Client: The target is a DUF2004 domain-containing protein from Clostridium: MKKDMILSVLEAEGLSEFDEIEYKKDFLVVDSYYVFDKAEIEAAISFANDNYKAEKDDTWYEEYYFPYLYDIAGDNIQEVLEELSEDEGVNAQLTICEMDIRSSDRCELLIVVSNNDFDMDKVLEDIEK

The starting minibinder is: SIRLKDANLTSEELIELIEESVDEIFEERGLYSLFDLGSREGRRRLRRVKNQARLKAFIFLKAHRGEDVDLEDAVEEVIFAGLAEAQ

Folding the sequences together gives this model.
């Protein structure tokens, strides 16, 4: 598995602040941030304002703004991972960490890549202990 | 074609229609040929242009809800503006 190439591809797609988590042989487990650009943020604000007419509160963020951004980041990076899987013959999955109102312009992603099939839930349980 | 003054679209319906319109315009106008789909860089650039077009069209069309605006014309205009920016 070409770890440096995989990280370079992810960085080119806008992911940053990579933190590699040790796991098993033939695994790349990396924590990273997707930093949203102006259009992504404006679209998320527009979506939340259209669906929630009250003043901007925790509900505005948690039920509309953040889920919209999760879909953007998830869809964009999932497409990259599918390309990597085809090009390199690897299995790749992501999970999105809950965003914090204090850092509402970025979200944390955990990405797992392996030459082997794997269960994402099992990997998540293993690294959380 | 859909005019915003004649339609009462939810955000989700609008997102879906924009995505469909982007795909149709790219196909009908032969826009995929502008990108090197055999390279990662070319595919990255295509993805960037299409994603930005969807987001900007969404922002624009929501701001003009109820106006005499053709959805597909607006999406096309956003796409070509984005292609110009990618230079």
């Amino acid at each position: 598995m070409k770890k440096d190439m995989i990280l370079s591809v992810l960085e080119a797609e806008g992911l940053s602040e990579f933190d590699e988590i040790e796991y098993k042989k033939d695994f790349l487990v990396v924590d990273s941030y997707y930093v949203f650009d102006k259009a992504e943020i404006e679209a998320a604000i527009s979506f939340a304002n259209d669906n929630y007419k009250a003043e901007k509160d925790d509900t505005w963020y948690e039920e509309y703004y953040f889920p919209y951004l999760y879909d953007i980041a998830g869809d964009n990076i999932q497409e990259v991972l599918e390309e990597l899987s085809e090009d390199e013959g690897v299995n790749a999955q992501l999970t999105i960490c809950e965003m914090d109102i204090r850092s509402s312009d970025r979200c944390e992603l955990l990405i797992v890549v392996s030459n082997n099939d794997f269960d994402m839930d099992k990997v998540l349980e293993d690294i959380e202990k | 074609s859909i005019r915003l003054k004649d339609a009462n679209l939810t955000s989700e319906e609008l997102i879906e229609l924009i995505e469909e319109s982007v795909d149709e315009i790219f196909e009908e106008r032969g826009l995929y040929s502008l990108f090197d789909l055999g390279s990662r860089e070319g595919r990255r650039r295509l993805r960037r242009v299409k994603n930005q077009a969807r987001l900007k069209a969404f922002i624009f069309l929501k701001a003009h809800r109820g106006e005499d605006v053709d959805l597909e014309d607006a999406v096309e205009e956003v796409i070509f503006a984005g292609l110009a920016e990618a230079q």

Consultant: All structures and outcomes here are computed predictions, and none is measured experimentally.

Client: The first edit is N51H, in the binder's second helix, where the asparagine hydrogen-bonds to target N76. How does it fare?

Consultant: It ranks higher and becomes the incumbent, the design to beat. Histidine keeps that bond, adds one to target E40, and lies against E40, I72 and N76. Its ring probably helps by combining polar atoms with a broader packing surface.

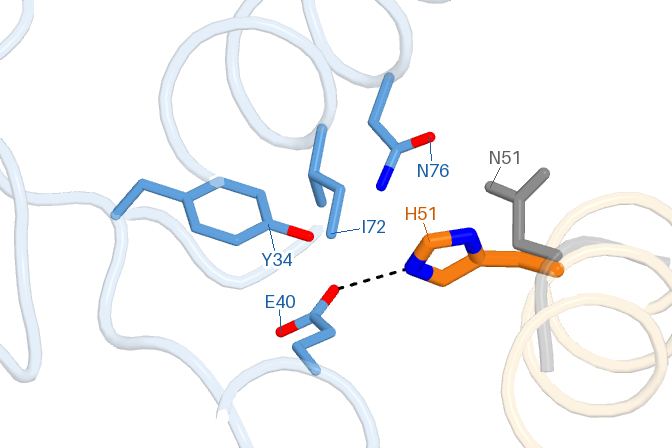
N51H near target Y34, E40, I72 and N76, with the old side chain gray, the new one orange and target residues blue. Each close-up shows one of several predicted models, with close polar atoms joined by dashes; the text counts only contacts that most of the models share.

Client: What about V75T, in the third helix? That valine has no lasting contact with the target.

Consultant: The ranking is essentially unchanged, so V75 stays. The similarly shaped threonine makes no lasting contact either, which likely explains the indifference.

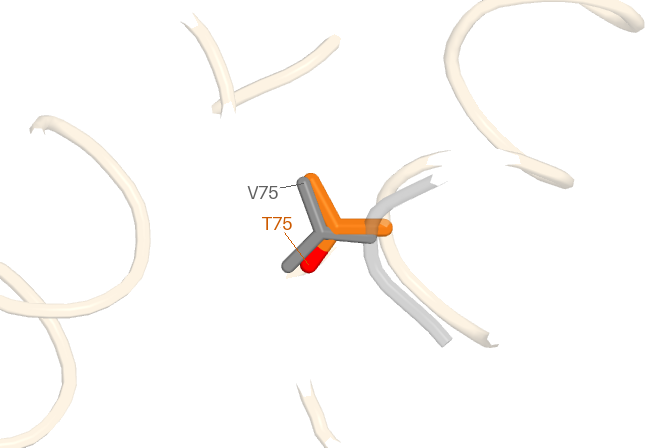
V75T, with no target residue close enough to draw.

Client: Take Q52M with F58Y, both in helix 2. Q52 hydrogen-bonds to target D37, and F58 rests on target A43 and F47.

Consultant: The pair is predicted to destabilize the complex and is dropped. Methionine only grazes target D37, A39 and E40, while tyrosine keeps F47 but leaves A43. The lost hydrogen bond is a plausible cost, though the two edits cannot be separated.

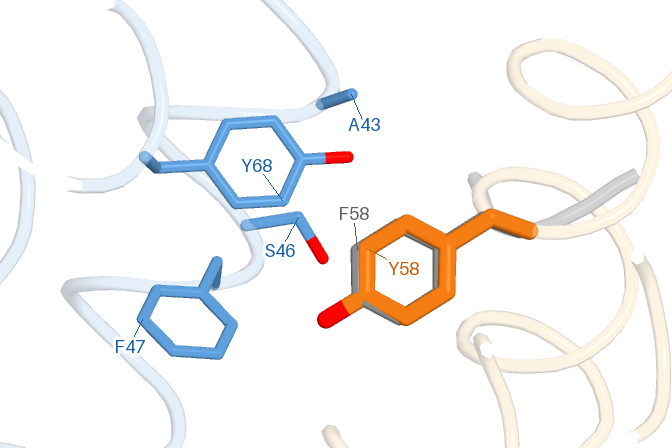
F58Y with target A43, S46, F47 and Y68.

Client: And L55I? In the incumbent, this helix 2 leucine sits against target A39 and E40.

Consultant: It ranks about level, so leucine remains. Isoleucine keeps both contacts and also reaches target A43 and I72. Either aliphatic shape seems to fit, and touching more residues brings no evident gain.

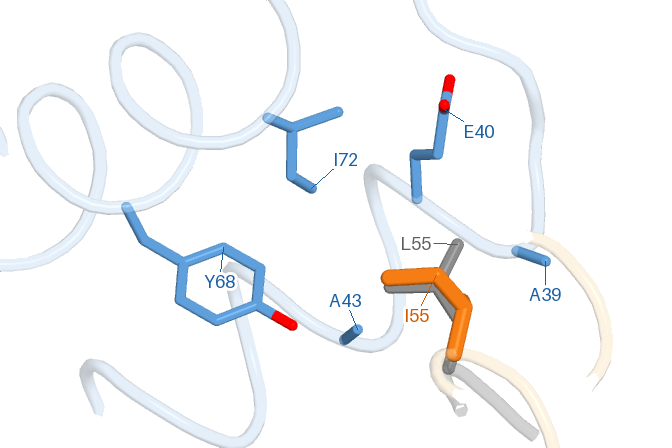
L55I among target A39, E40, A43, Y68 and I72.

Client: Another variant combines R47Y and K62Y in helix 2. R47 forms salt bridges with target E13 and E83 and touches E79; K62 lies against target D50 and forms a salt bridge with it.

Consultant: This one ranks lower, and neither edit is kept. Y47 touches target N76 and E79, and Y62 touches target S46 and D50, but their salt bridges are gone. Other contacts shift too: binder R44 gains bonds to target E13 and N76, while binder H51 loses its hydrogen bond to N76. I suspect the loss of charge at 47, amid glutamates, but neither edit is isolated.

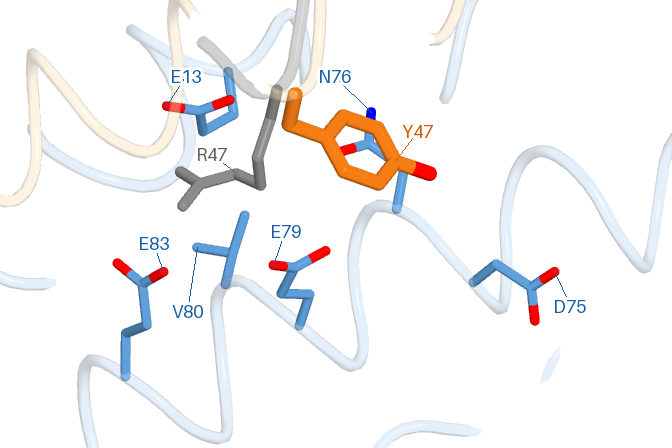
R47Y with target E13, D75, N76, E79, V80 and E83.

Client: What if F58S alone removes the ring that meets target A43 and F47?

Consultant: The ranking hardly moves, and the incumbent keeps F58. Serine just brushes target S46; binder E12 also loses contact with target F47, and binder K62 loses its salt bridge. The contacts do not explain why this costs so little, but the ring appears dispensable.

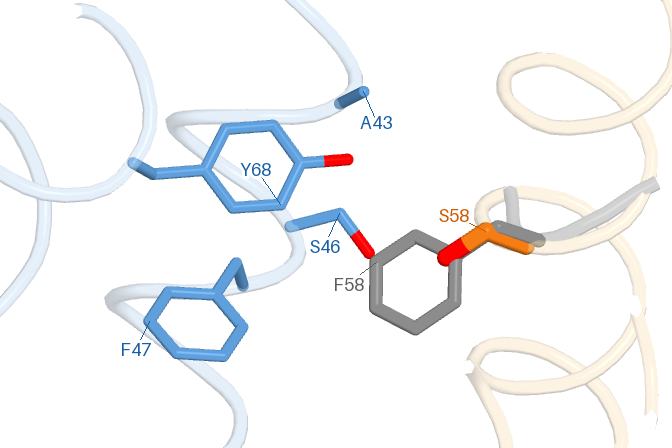
F58S beside target A43, S46, F47 and Y68.

Client: Next is R40L in helix 2. The arginine leans on target V9 and forms salt bridges with target D87 and E88.

Consultant: The edit is predicted to destabilize the complex, so R40 stays. Leucine makes only glancing contact with target V9, E83 and D87. It apparently lacks both the reach and the positive charge that suit this acidic patch.

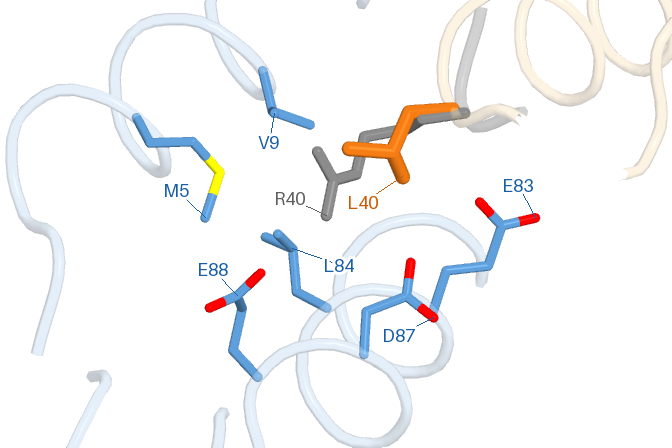
R40L with target M5, V9, E83, L84, D87 and E88.

Client: In the first helix, I15 packs against target F47. How does I15M do?

Consultant: It ranks far lower and is discarded. Methionine loses F47 and scarcely reaches target Y68. Binder E12 comes off F47 as well, although binder K62 picks up target S46. The compact, branched isoleucine probably supports the aromatic ring in a way the flexible methionine does not.

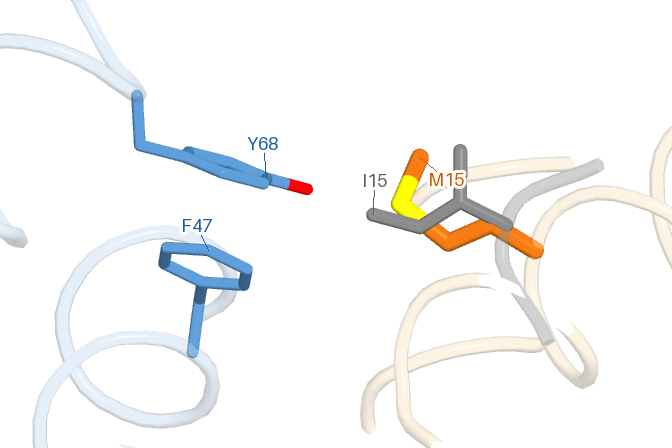
I15M beside target F47 and Y68.

Client: In the same helix, S11 touches target F47 and hydrogen-bonds to target D50. What does S11L do?

Consultant: The variant ranks below the incumbent, so serine is retained. Leucine contacts both residues but has no hydroxyl for the bond. Binder K62 gains a hydrogen bond to target S46, while binder E12 and F58 lose target F47 and A43, respectively. The extra bulk may be pushing neighbors out of place.

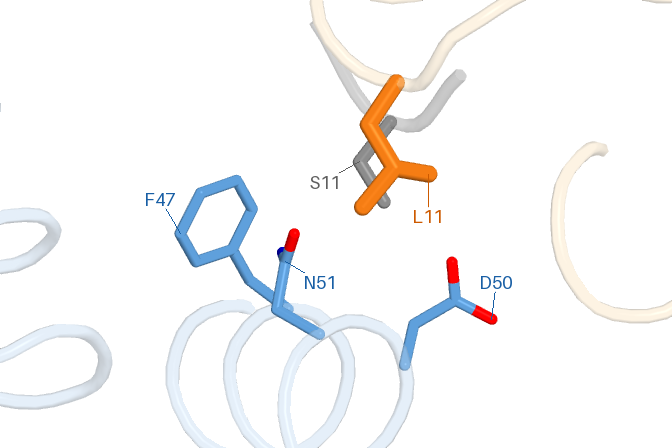
S11L with target F47, D50 and N51.

Client: How about R44Y, where the helix 2 arginine lies across target A12 and E13?

Consultant: It is predicted to destabilize the complex greatly and is not carried forward. Tyrosine keeps both contacts and even hydrogen-bonds to the backbone of A12, though binder F58 loses target A43. These contacts hardly account for so large a drop. Positive charge near the acidic surface may matter even without a steady salt bridge.

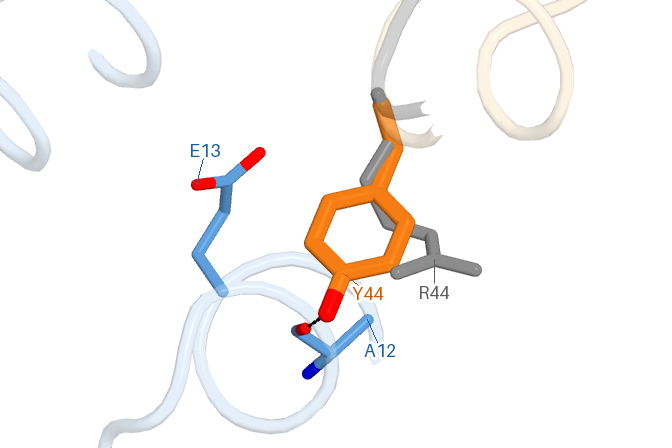
R44Y against target A12 and E13.

Client: Its neighbor R43 rests on target E83 and forms salt bridges with E83 and D87. What happens with R43H?

Consultant: That ranks lower, leaving R43 in place. Histidine still touches E83 but makes neither salt bridge. Being shorter and mostly uncharged, it is probably a poor partner for two carboxylates.

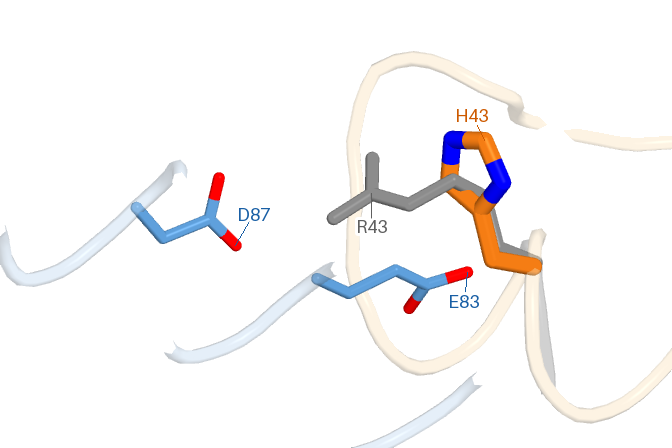
R43H with target E83 and D87.

Client: Now E12D with R47K. Binder E12, in helix 1, touches target F47; binder R47 bridges target E13 and E83 and contacts E79.

Consultant: Together they are predicted to destabilize the complex, and both are dropped. The shorter aspartate barely reaches F47. Lysine keeps E13 and E79 but loses E83, perhaps because its single amine spans less than arginine's broad guanidinium group. Either edit could be responsible.

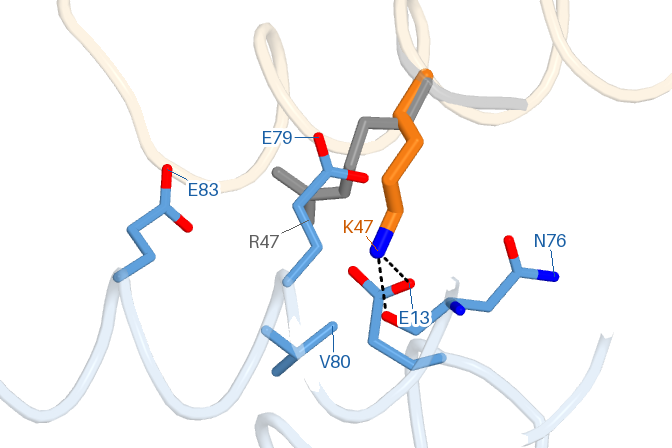
R47K among target E13, N76, E79, V80 and E83.

Client: Consider L55V with R65K. L55 contacts target A39 and E40, and R65, in the loop after helix 2, forms a salt bridge with target D50.

Consultant: This variant ranks higher, and both edits enter the new incumbent. Valine and lysine preserve those contacts, while binder I15 gains target Y68. A smaller residue at 55 might let the helices settle differently, but this comparison cannot credit either edit alone.

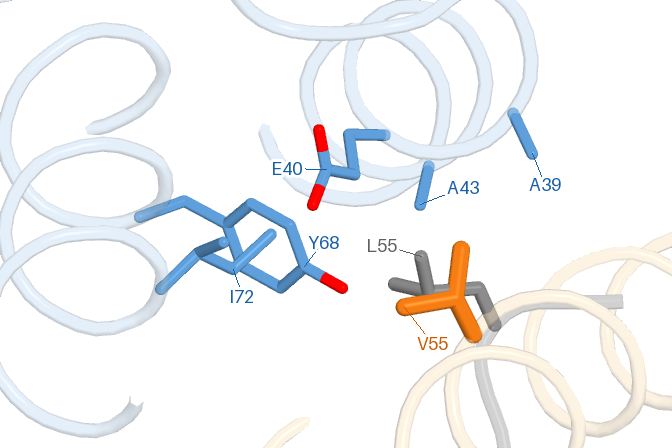
L55V with target A39, E40, A43, Y68 and I72.

Client: What of I59Q? This helix 2 isoleucine nestles against target A39, E42 and A43.

Consultant: It ranks far below the incumbent, which keeps I59. Glutamine touches and hydrogen-bonds to E42 but leaves both alanines. Binder E12, I15 and F58 also lose target F47, Y68 and A43, respectively. A nonpolar fit over the alanines seems to seat this whole region, and a new hydrogen bond does not make up for it.

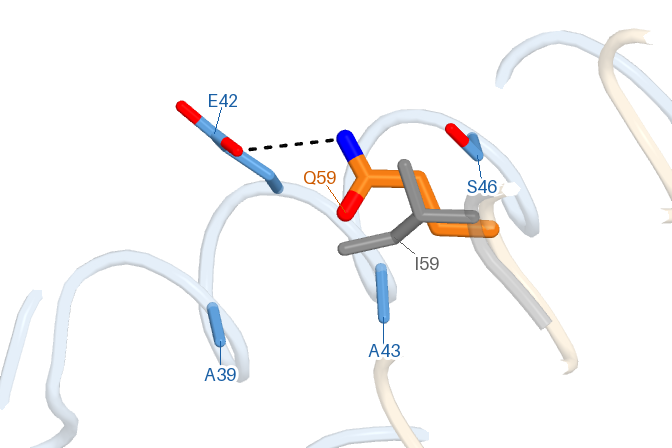
I59Q near target A39, E42, A43 and S46.

Client: R45A changes a helix 2 arginine that makes no persistent target contact. What is the outcome?

Consultant: Predicted stability is about the same, and R45 stays. Alanine does not engage the target either. This suggests that the useful arginines matter through their placement, beyond simply adding to the binder's charge.

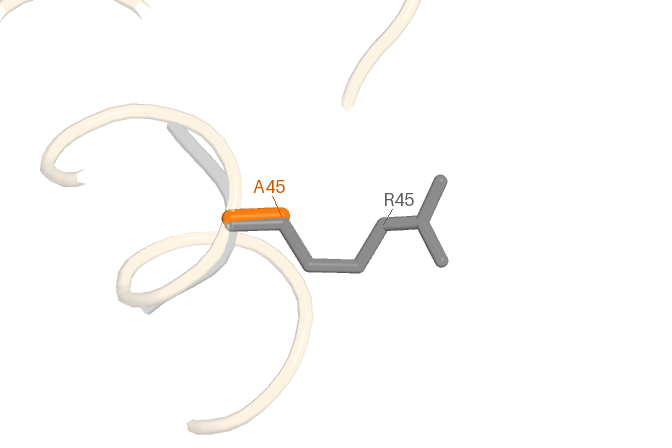
R45A, with no target residue near enough to show.

Client: And K62V by itself? The lysine has both packing and a salt bridge with target D50.

Consultant: It is predicted to stabilize the complex, making this variant the incumbent. Valine still rests against D50 without the salt bridge, and binder F58 gains target S46. A compact side chain may fit better here, with binder K65 still supplying a charge for D50. Lost charge at 62 therefore looks an unlikely cause of the earlier double-tyrosine result.

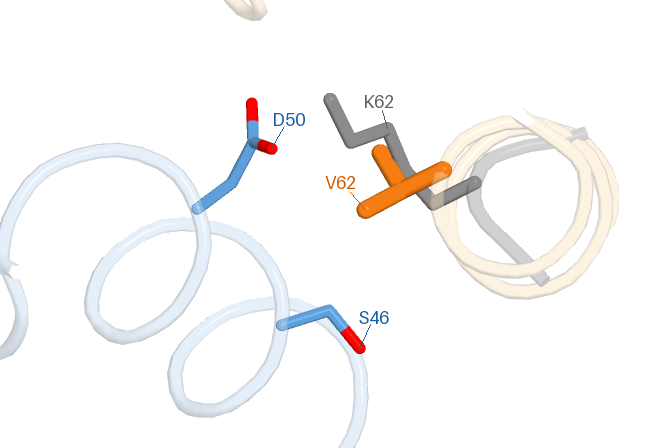
K62V beside target S46 and D50.

Client: In helix 2, K56 touches target A39. How does K56Y compare?

Consultant: The two rank about equally, so lysine is kept. Tyrosine makes the same contact, which suggests that it depends on neither a charge nor a ring.

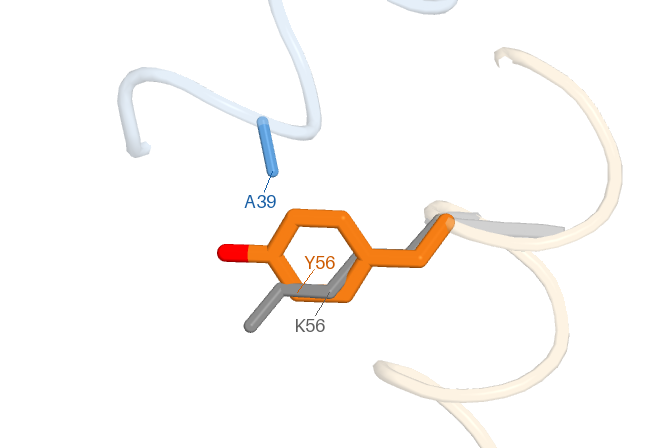
K56Y next to target A39.

Client: K65R restores the original loop residue, where lysine now forms the salt bridge with target D50. What follows?

Consultant: There is no appreciable change in rank, and K65 remains. Arginine makes the same bridge, though binder F58 loses target A43. Either cation seems to serve, which points toward L55V in the earlier paired gain, although the background now includes K62V.

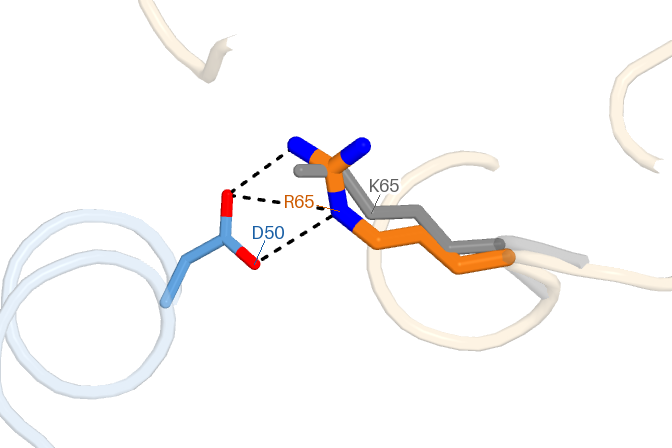
K65R with target D50.

Client: Which design is best overall?

Consultant: The incumbent carrying N51H, L55V, K62V and R65K. It ranks far higher than the start, and its interface is predicted with confidence: SIRLKDANLTSEELIELIEESVDEIFEERGLYSLFDLGSREGRRRLRRVKHQARVKAFIFLVAHKGEDVDLEDAVEEVIFAGLAEAQ

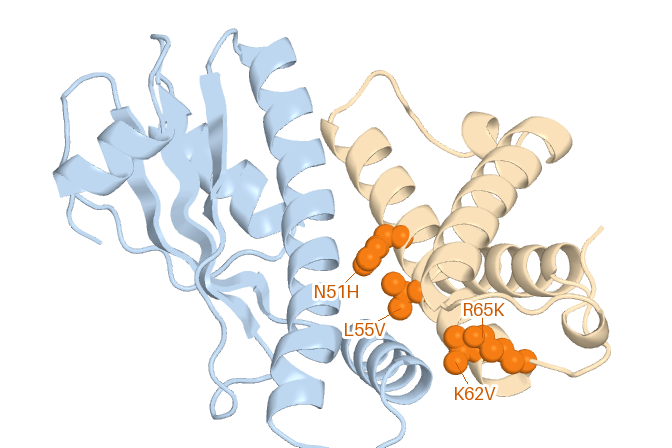
The final complex, with the target pale blue, the binder pale orange and side chains that differ from the start as orange spheres.

Client: So what does this target want from a binder?

Consultant: The predictions favor arginines at binder positions 40, 43 and 44, facing target E13, E83, D87 and E88. They probably favor one at 47 too, though it changes only in paired edits. They also favor branched nonpolar packing, with binder I15 on target F47 and Y68, and binder I59 over target A39 and A43.

Around these, they favor a small hydrogen-bonding serine at binder 11, histidine at 51 between target E40 and N76, and valine at 62 and probably 55. Lysine or arginine suits 65, while 45, 56, 58 and 75 tolerate the single edits tried.

The changes to avoid are removing the charges that face the acidic patch, adding bulk at 11, and putting methionine at 15 or glutamine at 59. A new hydrogen bond is not predicted to pay when it displaces good packing or a well-placed charge.